Substitutions in an antibody Fv against a bacterial Aha1-like protein

A phenylalanine on a target helix lay amid side chains from both antibody chains, with a pair of loop aspartates elsewhere in the same site. The target was a bacterial Activator of Hsp90 ATPase homologue 1/2-like C-terminal domain-containing protein. All structures here were predicted, and every change in binding was computed from them rather than measured.

Target sequence: MANIRHNLTISTPLEQVYDAITSENGLRGWWTNEATAKPEVGHINHFRFGDDYFNKMKILKLNSPNEVRWECVDGDREWIGTHLSFELEEKEGNTFLKFSHLNWAEETEFYGFCNHHWGRFLDSLKSLCETGEGKPFIG

Starting Fv: VH: EVHLVESGGALVKPGGSLKLSCAASGFLVSRRRMSWVRQTPDKRLEWVATITALSGKTYYPDSVKGQFTISRDNAKNTLYLQMSSLKSEDTAMYYCSISLLFIMAYWGQGTSVTVSS VL: DVLMTQTPLSLPVSLGDQASISCKSSQSLNEDNPYSTFEWYLQKPGQSPKLLVYKVSNRLSGVPDRFSGSGSGTDFTLKISRVEAEDLGTYYCFQIVGHLYAFGGGTKLEIK

Backbone model:
């Protein structure tokens, strides 16, 4: 089992960062404009990346404003069964985000590429929260 | 482990047709963007076809558009390149490749096509 | 169409030398697109091309740290700090713009 981990500080209140990772408009703003989402435990969010990739993510946990957990239930074979974990805490008026992509079977080349892309998309989330503009995938 | 094996390369007369195969293992051809790239005798690499993962949209450079057709058989987990009206400039080693997040990370060993009188 | 101009076409070296390969593209790399990519490949004699560097500067697992990629916009460079015998072969740059794929003409790294 292997985990991808990214920690970052976002200069925005907790509640705004939580909204950016749970609402459809938020997710469309930083990850992919081809997202459909509803912030309800058990709901399956859909994320499409043009004509090549998609992920269906079941919401396992919504502990507002501190914790979000998703399980990949369909998409890339290496993603199925993995979890996305967003842990948020307030630090000096800012948000400290601990992001994890948990339960990879092994550290494949695809795992490495996803690690790189997570760095880019989490910077997109930071930019969305701090400036109002992210850099999502545009299909 | 990802593994790609091209086959079907041959000596063909000008005007002929040929179908290349790329047998895949370690992934599903229906879940990856895949391409054909050829290497001509002067060692230049030329992209010749791509098929997208989800809806199977196809893309070609103008140099082979209407002449080559990329396709796949998901049940056999195999990618194909149908070539028609072959010309001497189509002489090359033909590789299939798989993209991971638009990065062409894996290539097969190639299959050789020679177009000669 | 995307035109990739790679220089030099032939690069004779002694083992232990530093080597530098340049690639210029007719289309600027879109740094705001998370899937925009610029790559370097090495092809050794009798082998298919192998990916060395992706996204301008990221070495693939197992590629020695003597390889470094850099560049932005239309101008890109691959450097080898200390050439070893296993580094000999032909290097290609590569870019995707939209659905169009383009390779540089190649640089043969060979012994003087």
């Amino acid at each position: 089992m292997a985990n991808i981990r990214h920690n970052l500080t976002i200069s925005t209140p907790l509640e705004q960062v939580y909204d950016a990772i749970t609402s459809e408009n938020g997710l469309r703003g930083w990850w992919t404009n081809e997202a459909t989402a509803k912030p309800e435990v058990g709901h399956i969010n859909h994320f499409r990346f043009g004509d090549d990739y998609f992920n269906k993510m079941k919401i396992l946990k919504l502990n507002s404003p501190n914790e979000v957990r998703w399980e990949c239930v369909d998409g890339d074979r290496e993603w199925i069964g993995t979890h996305l974990s967003f842990e948020l805490e307030e630090k000096e008026g800012n948000t400290f985000l601990k992001f994890s992509h948990l339960n990879w079977a092994e550290e494949t080349e695809f795992y490495g590429f996803c690690n790189h892309h997570w760095g880019r998309f989490l910077d997109s989330l930071k930019s969305l929260c701090e400036t109002g503009e992210g850099k999502p995938f545009i299909g | 482990e990802v593994h790609l094996v091209e086959s079907g390369g041959a000596l063909v007369k000008p005007g002929g047709s040929l179908k290349l195969s790329c047998a895949a293992s370690g992934f599903l051809v229906s879940r990856r963007r895949m391409s054909w790239v050829r290497q001509t005798p002067d060692k230049r690499l030329e992209w010749v076809a791509t098929i997208t993962a989800l809806s199977g949209k196809t893309y070609y450079p103008d140099s082979v558009k209407g002449q080559f057709t990329i396709s796949r058989d998901n049940a056999k987990n195999t990618l194909y390149l149908q070539m028609s009206s072959l010309k001497s400039e189509d002489t090359a080693m033909y590789y299939c490749s798989i993209s991971l997040l638009f990065i062409m990370a894996y290539w097969g060993q190639g299959t050789s096509v020679t177009v000669s009188s | 169409d995307v035109l990739m101009t790679q220089t030099p076409l032939s690069l004779p070296v002694s083992l232990g030398d530093q080597a530098s390969i340049s690639c210029k593209s007719s289309q600027s790399l879109n740094e705001d697109n998370p899937y925009s990519t610029f790559e370097w490949y090495l092809q050794k004699p009798g082998q298919s091309p192998k990916l060395l560097v992706y996204k301008v500067s990221n070495r693939l697992s197992g590629v020695p740290d003597r390889f470094s990629g850099s560049g932005s916009g239309t101008d890109f460079t691959l450097k080898i700090s200390r050439v070893e015998a296993e580094d000999l072969g032909t290097y290609y740059c590569f870019q995707i713009v939209g659905h169009l794929y383009a390779f540089g003409g190649g640089t043969k790294l060979e012994i003087k």

The prefixes H: and L: mark the binder's heavy and light chains, and residues without a prefix belong to the target. Numbering runs sequentially along each chain and follows no antibody scheme. Each step made a substitution in the incumbent, the best design up to that point.

1. Here is what H:A105V did to this binder: it raised the predicted affinity, and the variant became the incumbent. The CDR-H3 alanine had rested against Phe113, and valine kept that contact, probably covering the ring better with its extra methyl groups. Other contacts shifted too: H:Arg32 gained a salt bridge to Glu78 and H:Leu100 reached Glu109, while backbone hydrogen bonds to Asp51 and Tyr53 were lost.

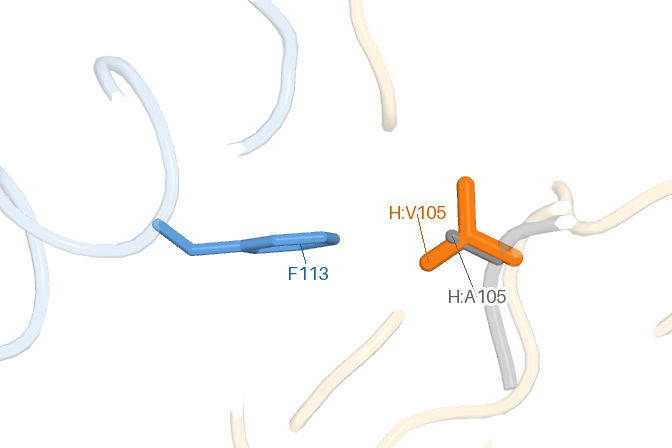
H:A105V beside Phe113, with the old side chain in gray, the new one in orange and the target in blue. Each close-up shows one of several predicted models, with close polar atoms joined by dashes; the text follows the consensus of the predictions, so the two can differ.

2. H:A53Y against the incumbent left the advantage in modelled binding with the incumbent. In CDR-H2, tyrosine kept alanine's contacts with Asp52, reached Phe54 and added a backbone hydrogen bond to Asp51. However, neighboring H:Leu54 came away from Asp52 and Tyr53, and H:Arg32 lost Glu78. The bulky ring may have disturbed more useful packing than it supplied.

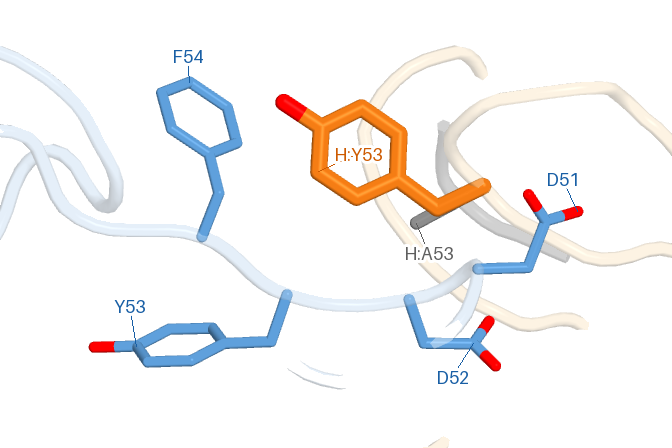
H:A53Y with the target's Asp51, Asp52, Tyr53 and Phe54.

3. Our calculations indicated that H:Y106I disfavored complex formation, so it was dropped. The tyrosine at the end of CDR-H3 had lain against Glu109, whereas isoleucine found no lasting partner, and H:Leu100 lost its contact with Glu109 as well. The shorter, branched side chain probably could not span the distance to the helix.

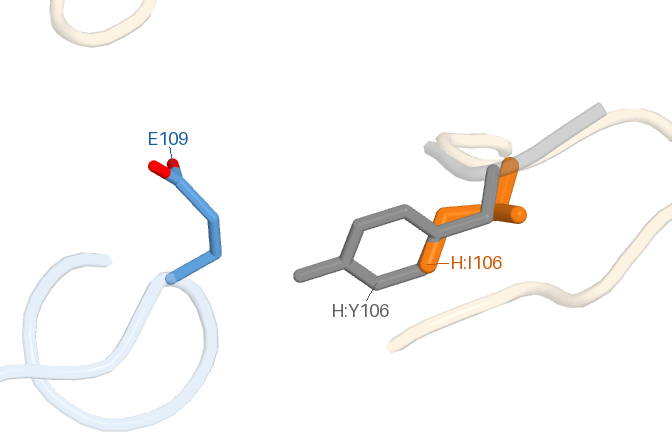
H:Y106I with Glu109.

4. H:S55E registered no real change from the incumbent in predicted binding, and serine stayed. This CDR-H2 serine had hydrogen-bonded to Asp51. Glutamate formed a salt bridge with Arg48 instead, but also put its negative charge close to Asp51. The gain and the costs plausibly cancelled, which shows why a new charge has to be judged against all its neighbors.

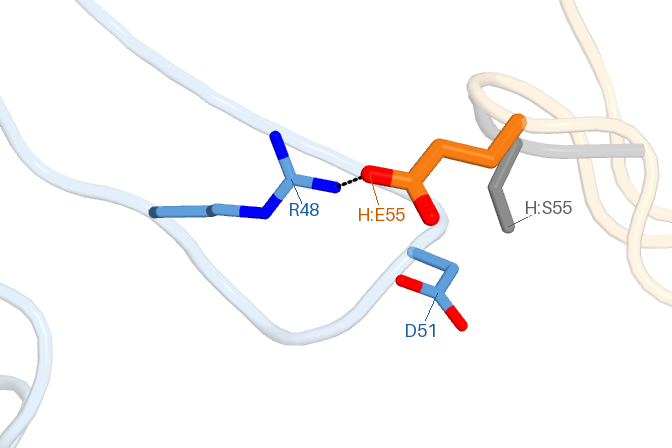
H:S55E with Arg48 and Asp51.

5. What L:P34E did to this binder was raise its computed affinity, and it was carried forward. The CDR-L1 proline had only grazed Phe137. Glutamate settled against that ring and formed a salt bridge with Arg120, while L:Lys55 gained a hydrogen bond to His117. Glutamate seemed to suit this mixed surface, offering methylene groups to the ring and a carboxylate to the arginine.

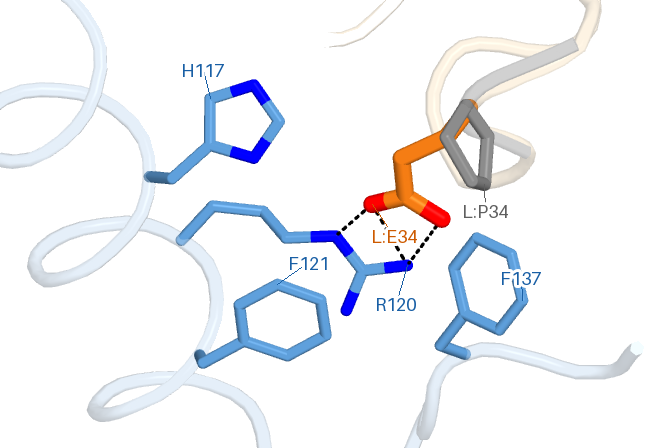
L:P34E with His117, Arg120, Phe121 and Phe137.

6. H:L100N versus the incumbent gave the incumbent a large advantage in predicted binding. Leucine in CDR-H3 had lain across Glu109, Phe110 and Phe113, and asparagine retained only Phe110. Other binder residues also lost contacts with Cys114, His116 and His117. A polar amide is costly to remove from water, and it was probably a poor cover for this aromatic patch.

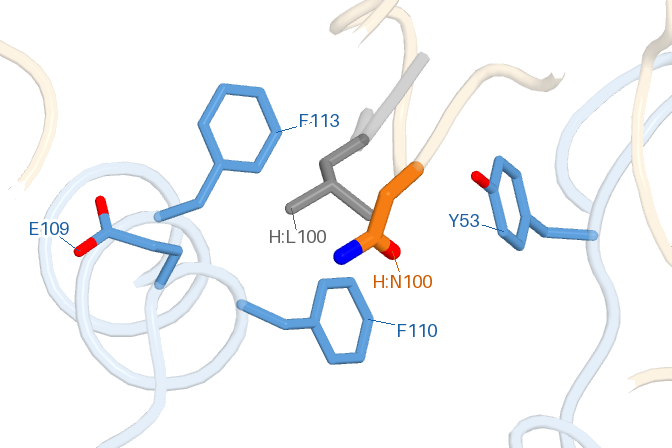
H:L100N with Tyr53, Glu109, Phe110 and Phe113.

7. Our calculations indicated that H:S99D was roughly neutral toward complex formation, and it was not kept. The CDR-H3 serine had no persistent target contact in the incumbent, and aspartate merely brushed Tyr53. Hydrogen bonds to Asp51 and Asp52 appeared elsewhere as H:Lys57 lost its salt bridge to Asp51, apparently an even exchange.

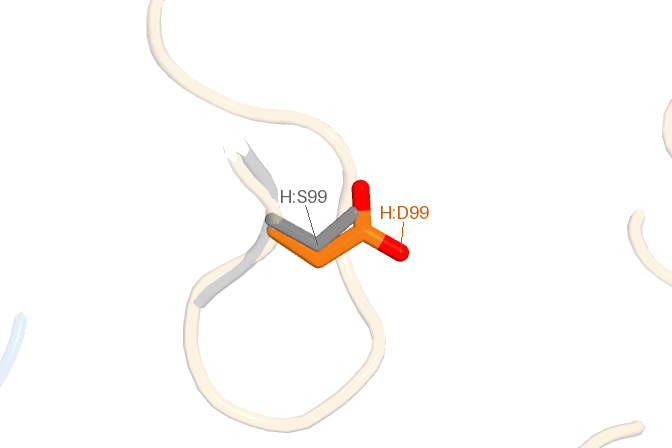
H:S99D, with no target residue near enough to be drawn.

8. H:Y106R came in about level with the incumbent in modelled binding, so tyrosine remained. By this stage the ring touched Glu109 only lightly, and arginine made a salt bridge to it. Meanwhile H:Leu100 lost its packing against Glu109 and Phe110, and L:Leu60 also parted from Glu109. Unlike isoleucine, arginine reached the helix, but the lost packing may have offset the new charge pair.

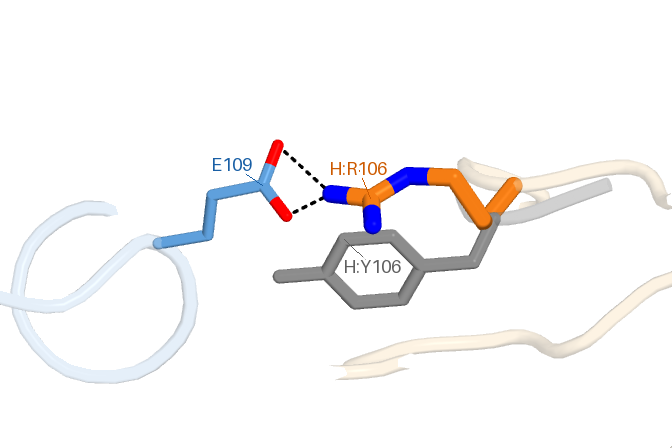
H:Y106R with Glu109.

9. Here is what H:M104I did: it raised the expected affinity, giving a new incumbent. Neither side chain at this CDR-H3 position made a stable contact with the target, and the only change elsewhere was that L:Leu60 left Glu109. The contacts therefore did not explain the gain. One possibility is that the less flexible isoleucine helped hold the loop in shape.

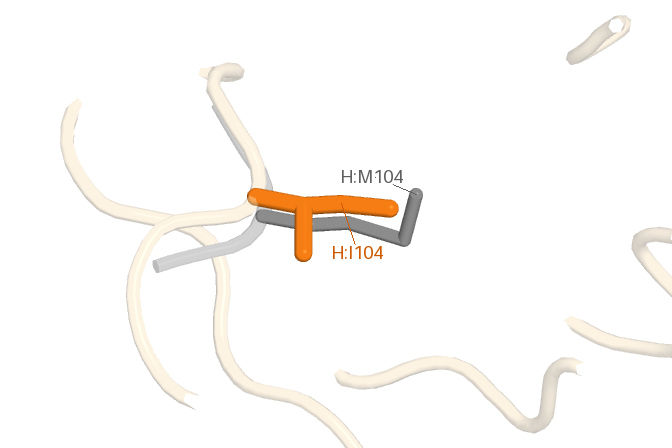
H:M104I, with no target residue close enough to appear.

10. H:F102P against the incumbent went heavily to the incumbent in computed binding. The CDR-H3 phenylalanine had nestled among Asp52, Tyr53 and Phe137. The proline variant could not be placed reliably on the target, so its contacts were unknown. Proline removes the aromatic ring, lacks a backbone NH and restricts the backbone, any of which could have upset the loop.

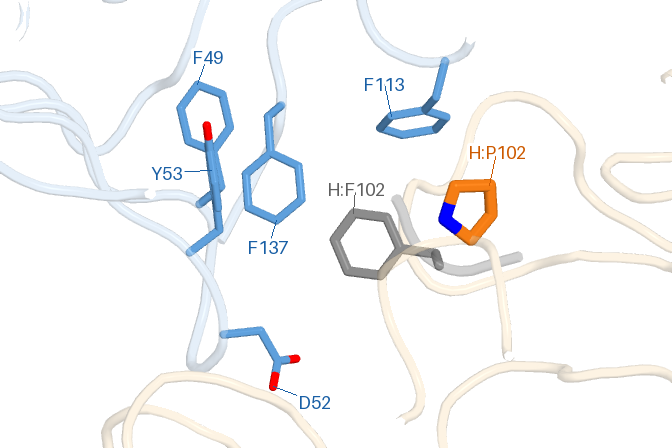
H:F102P with Phe49, Asp52, Tyr53, Phe113 and Phe137.

11. Our calculations indicated that L:E34V disfavored complex formation, and glutamate was retained. Valine still leaned on Phe137 but could not pair with Arg120, and the hydrogen bond from L:Lys55 to His117 disappeared. A new backbone hydrogen bond from L:Glu31 to Arg120 evidently did not compensate. Together with step 5, this suggested that glutamate's charge contributed beyond simple contact with the ring.

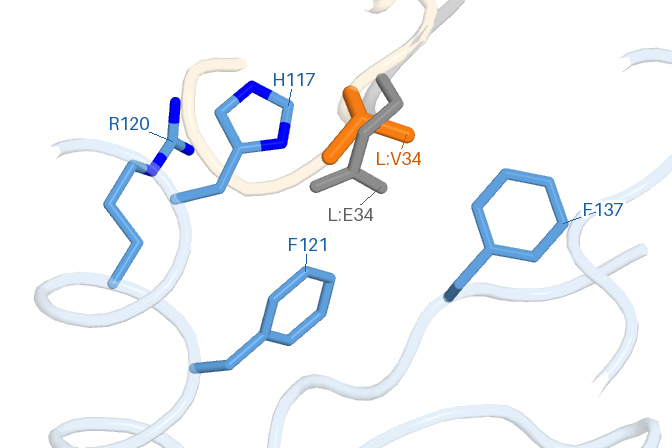
L:E34V with His117, Arg120, Phe121 and Phe137.

12. H:R32N marked no clear change from the incumbent in predicted binding and was not adopted. The CDR-H1 arginine had formed salt bridges with Asp76 and Glu78, while asparagine held on to no target residue. New contacts arose from H:Arg31 to Phe54, H:Leu54 to Arg48 and the H:Phe102 backbone to Tyr53. These may have compensated, or the bridges may have been worth little, as is common when water competes for the charges.

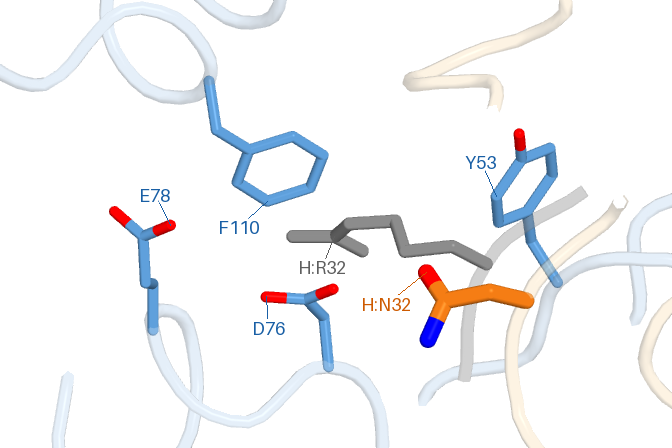
H:R32N with Tyr53, Asp76, Glu78 and Phe110.

13. What H:L101I did to this binder was lower its predicted affinity, so leucine stayed. In CDR-H3, leucine had fitted among Tyr53, Phe110, Phe113, Cys114 and His117. Isoleucine preserved the helix contacts and the backbone hydrogen bond to Tyr53, but no longer packed against that tyrosine. Because the two side chains are isomers, the pocket appeared sensitive to where the branch sat.

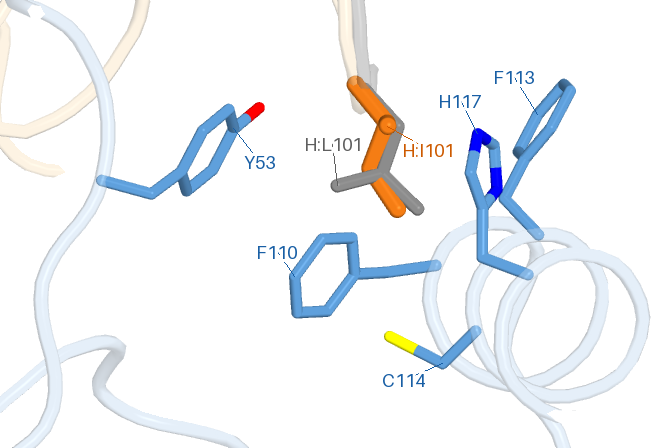
H:L101I with Tyr53, Phe110, Phe113, Cys114 and His117.

14. H:R32I versus the incumbent favored the incumbent in modelled binding. Isoleucine gave up the salt bridges to Asp76 and Glu78 without finding a partner, and H:Leu100 slipped off Glu109. Asparagine had lost the same bridges at no clear cost, so their loss alone was not the explanation. A branched, nonpolar residue may have suited these acidic surroundings less well, and it did not bring the extra contacts seen with asparagine.

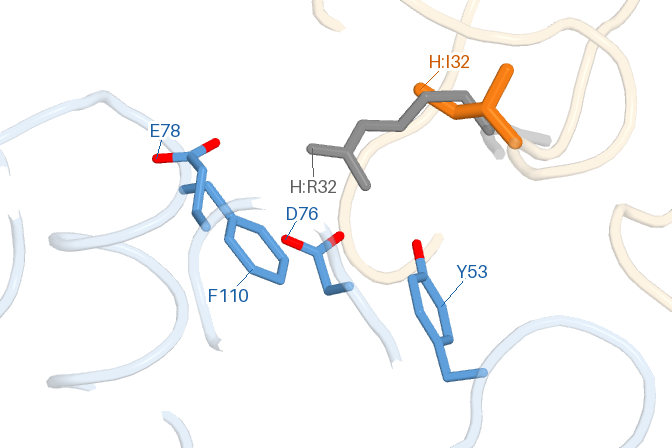
H:R32I with Tyr53, Asp76, Glu78 and Phe110.

The best design overall carried H:M104I/H:A105V/L:P34E. It was predicted to bind far better than the starting Fv, and its interface was modelled with confidence.

Final Fv: VH: EVHLVESGGALVKPGGSLKLSCAASGFLVSRRRMSWVRQTPDKRLEWVATITALSGKTYYPDSVKGQFTISRDNAKNTLYLQMSSLKSEDTAMYYCSISLLFIIVYWGQGTSVTVSS VL: DVLMTQTPLSLPVSLGDQASISCKSSQSLNEDNEYSTFEWYLQKPGQSPKLLVYKVSNRLSGVPDRFSGSGSGTDFTLKISRVEAEDLGTYYCFQIVGHLYAFGGGTKLEIK

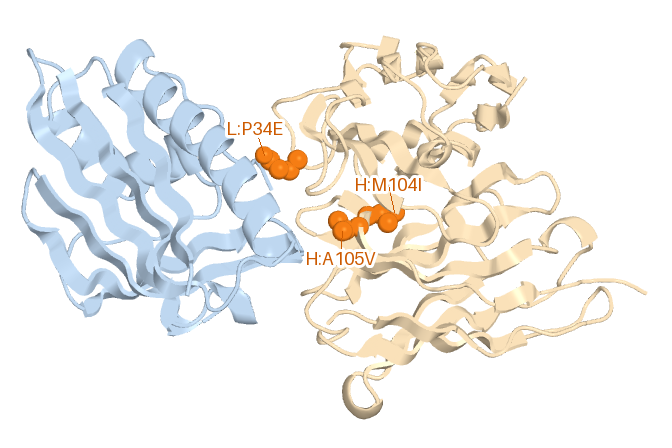
The whole final complex, with the target in pale blue, the binder in pale orange and the H:M104I/H:A105V/L:P34E side chains as orange spheres.

Against this target, the predictions favored a hydrophobic CDR-H3 fitted to the aromatic surface around Phe110, Phe113 and Tyr53. That meant leucines at H:100 and H:101, phenylalanine at H:102 and valine at H:105, with isoleucine at H:104 apparently helping indirectly. Around this core, they favored glutamate at L:34 to meet Arg120 and Phe137, a small residue at H:53, and a side chain at H:106 long enough to reach Glu109. At H:32, polar arginine and asparagine served about equally.

The predictions weighed most heavily against a polar amide at H:100 and proline at H:102. They also disfavored tyrosine at H:53, valine at L:34 and isoleucine at H:32, H:101 or H:106. New salt bridges brought no predicted gain when they came with a nearby like charge or with lost packing in the hydrophobic core.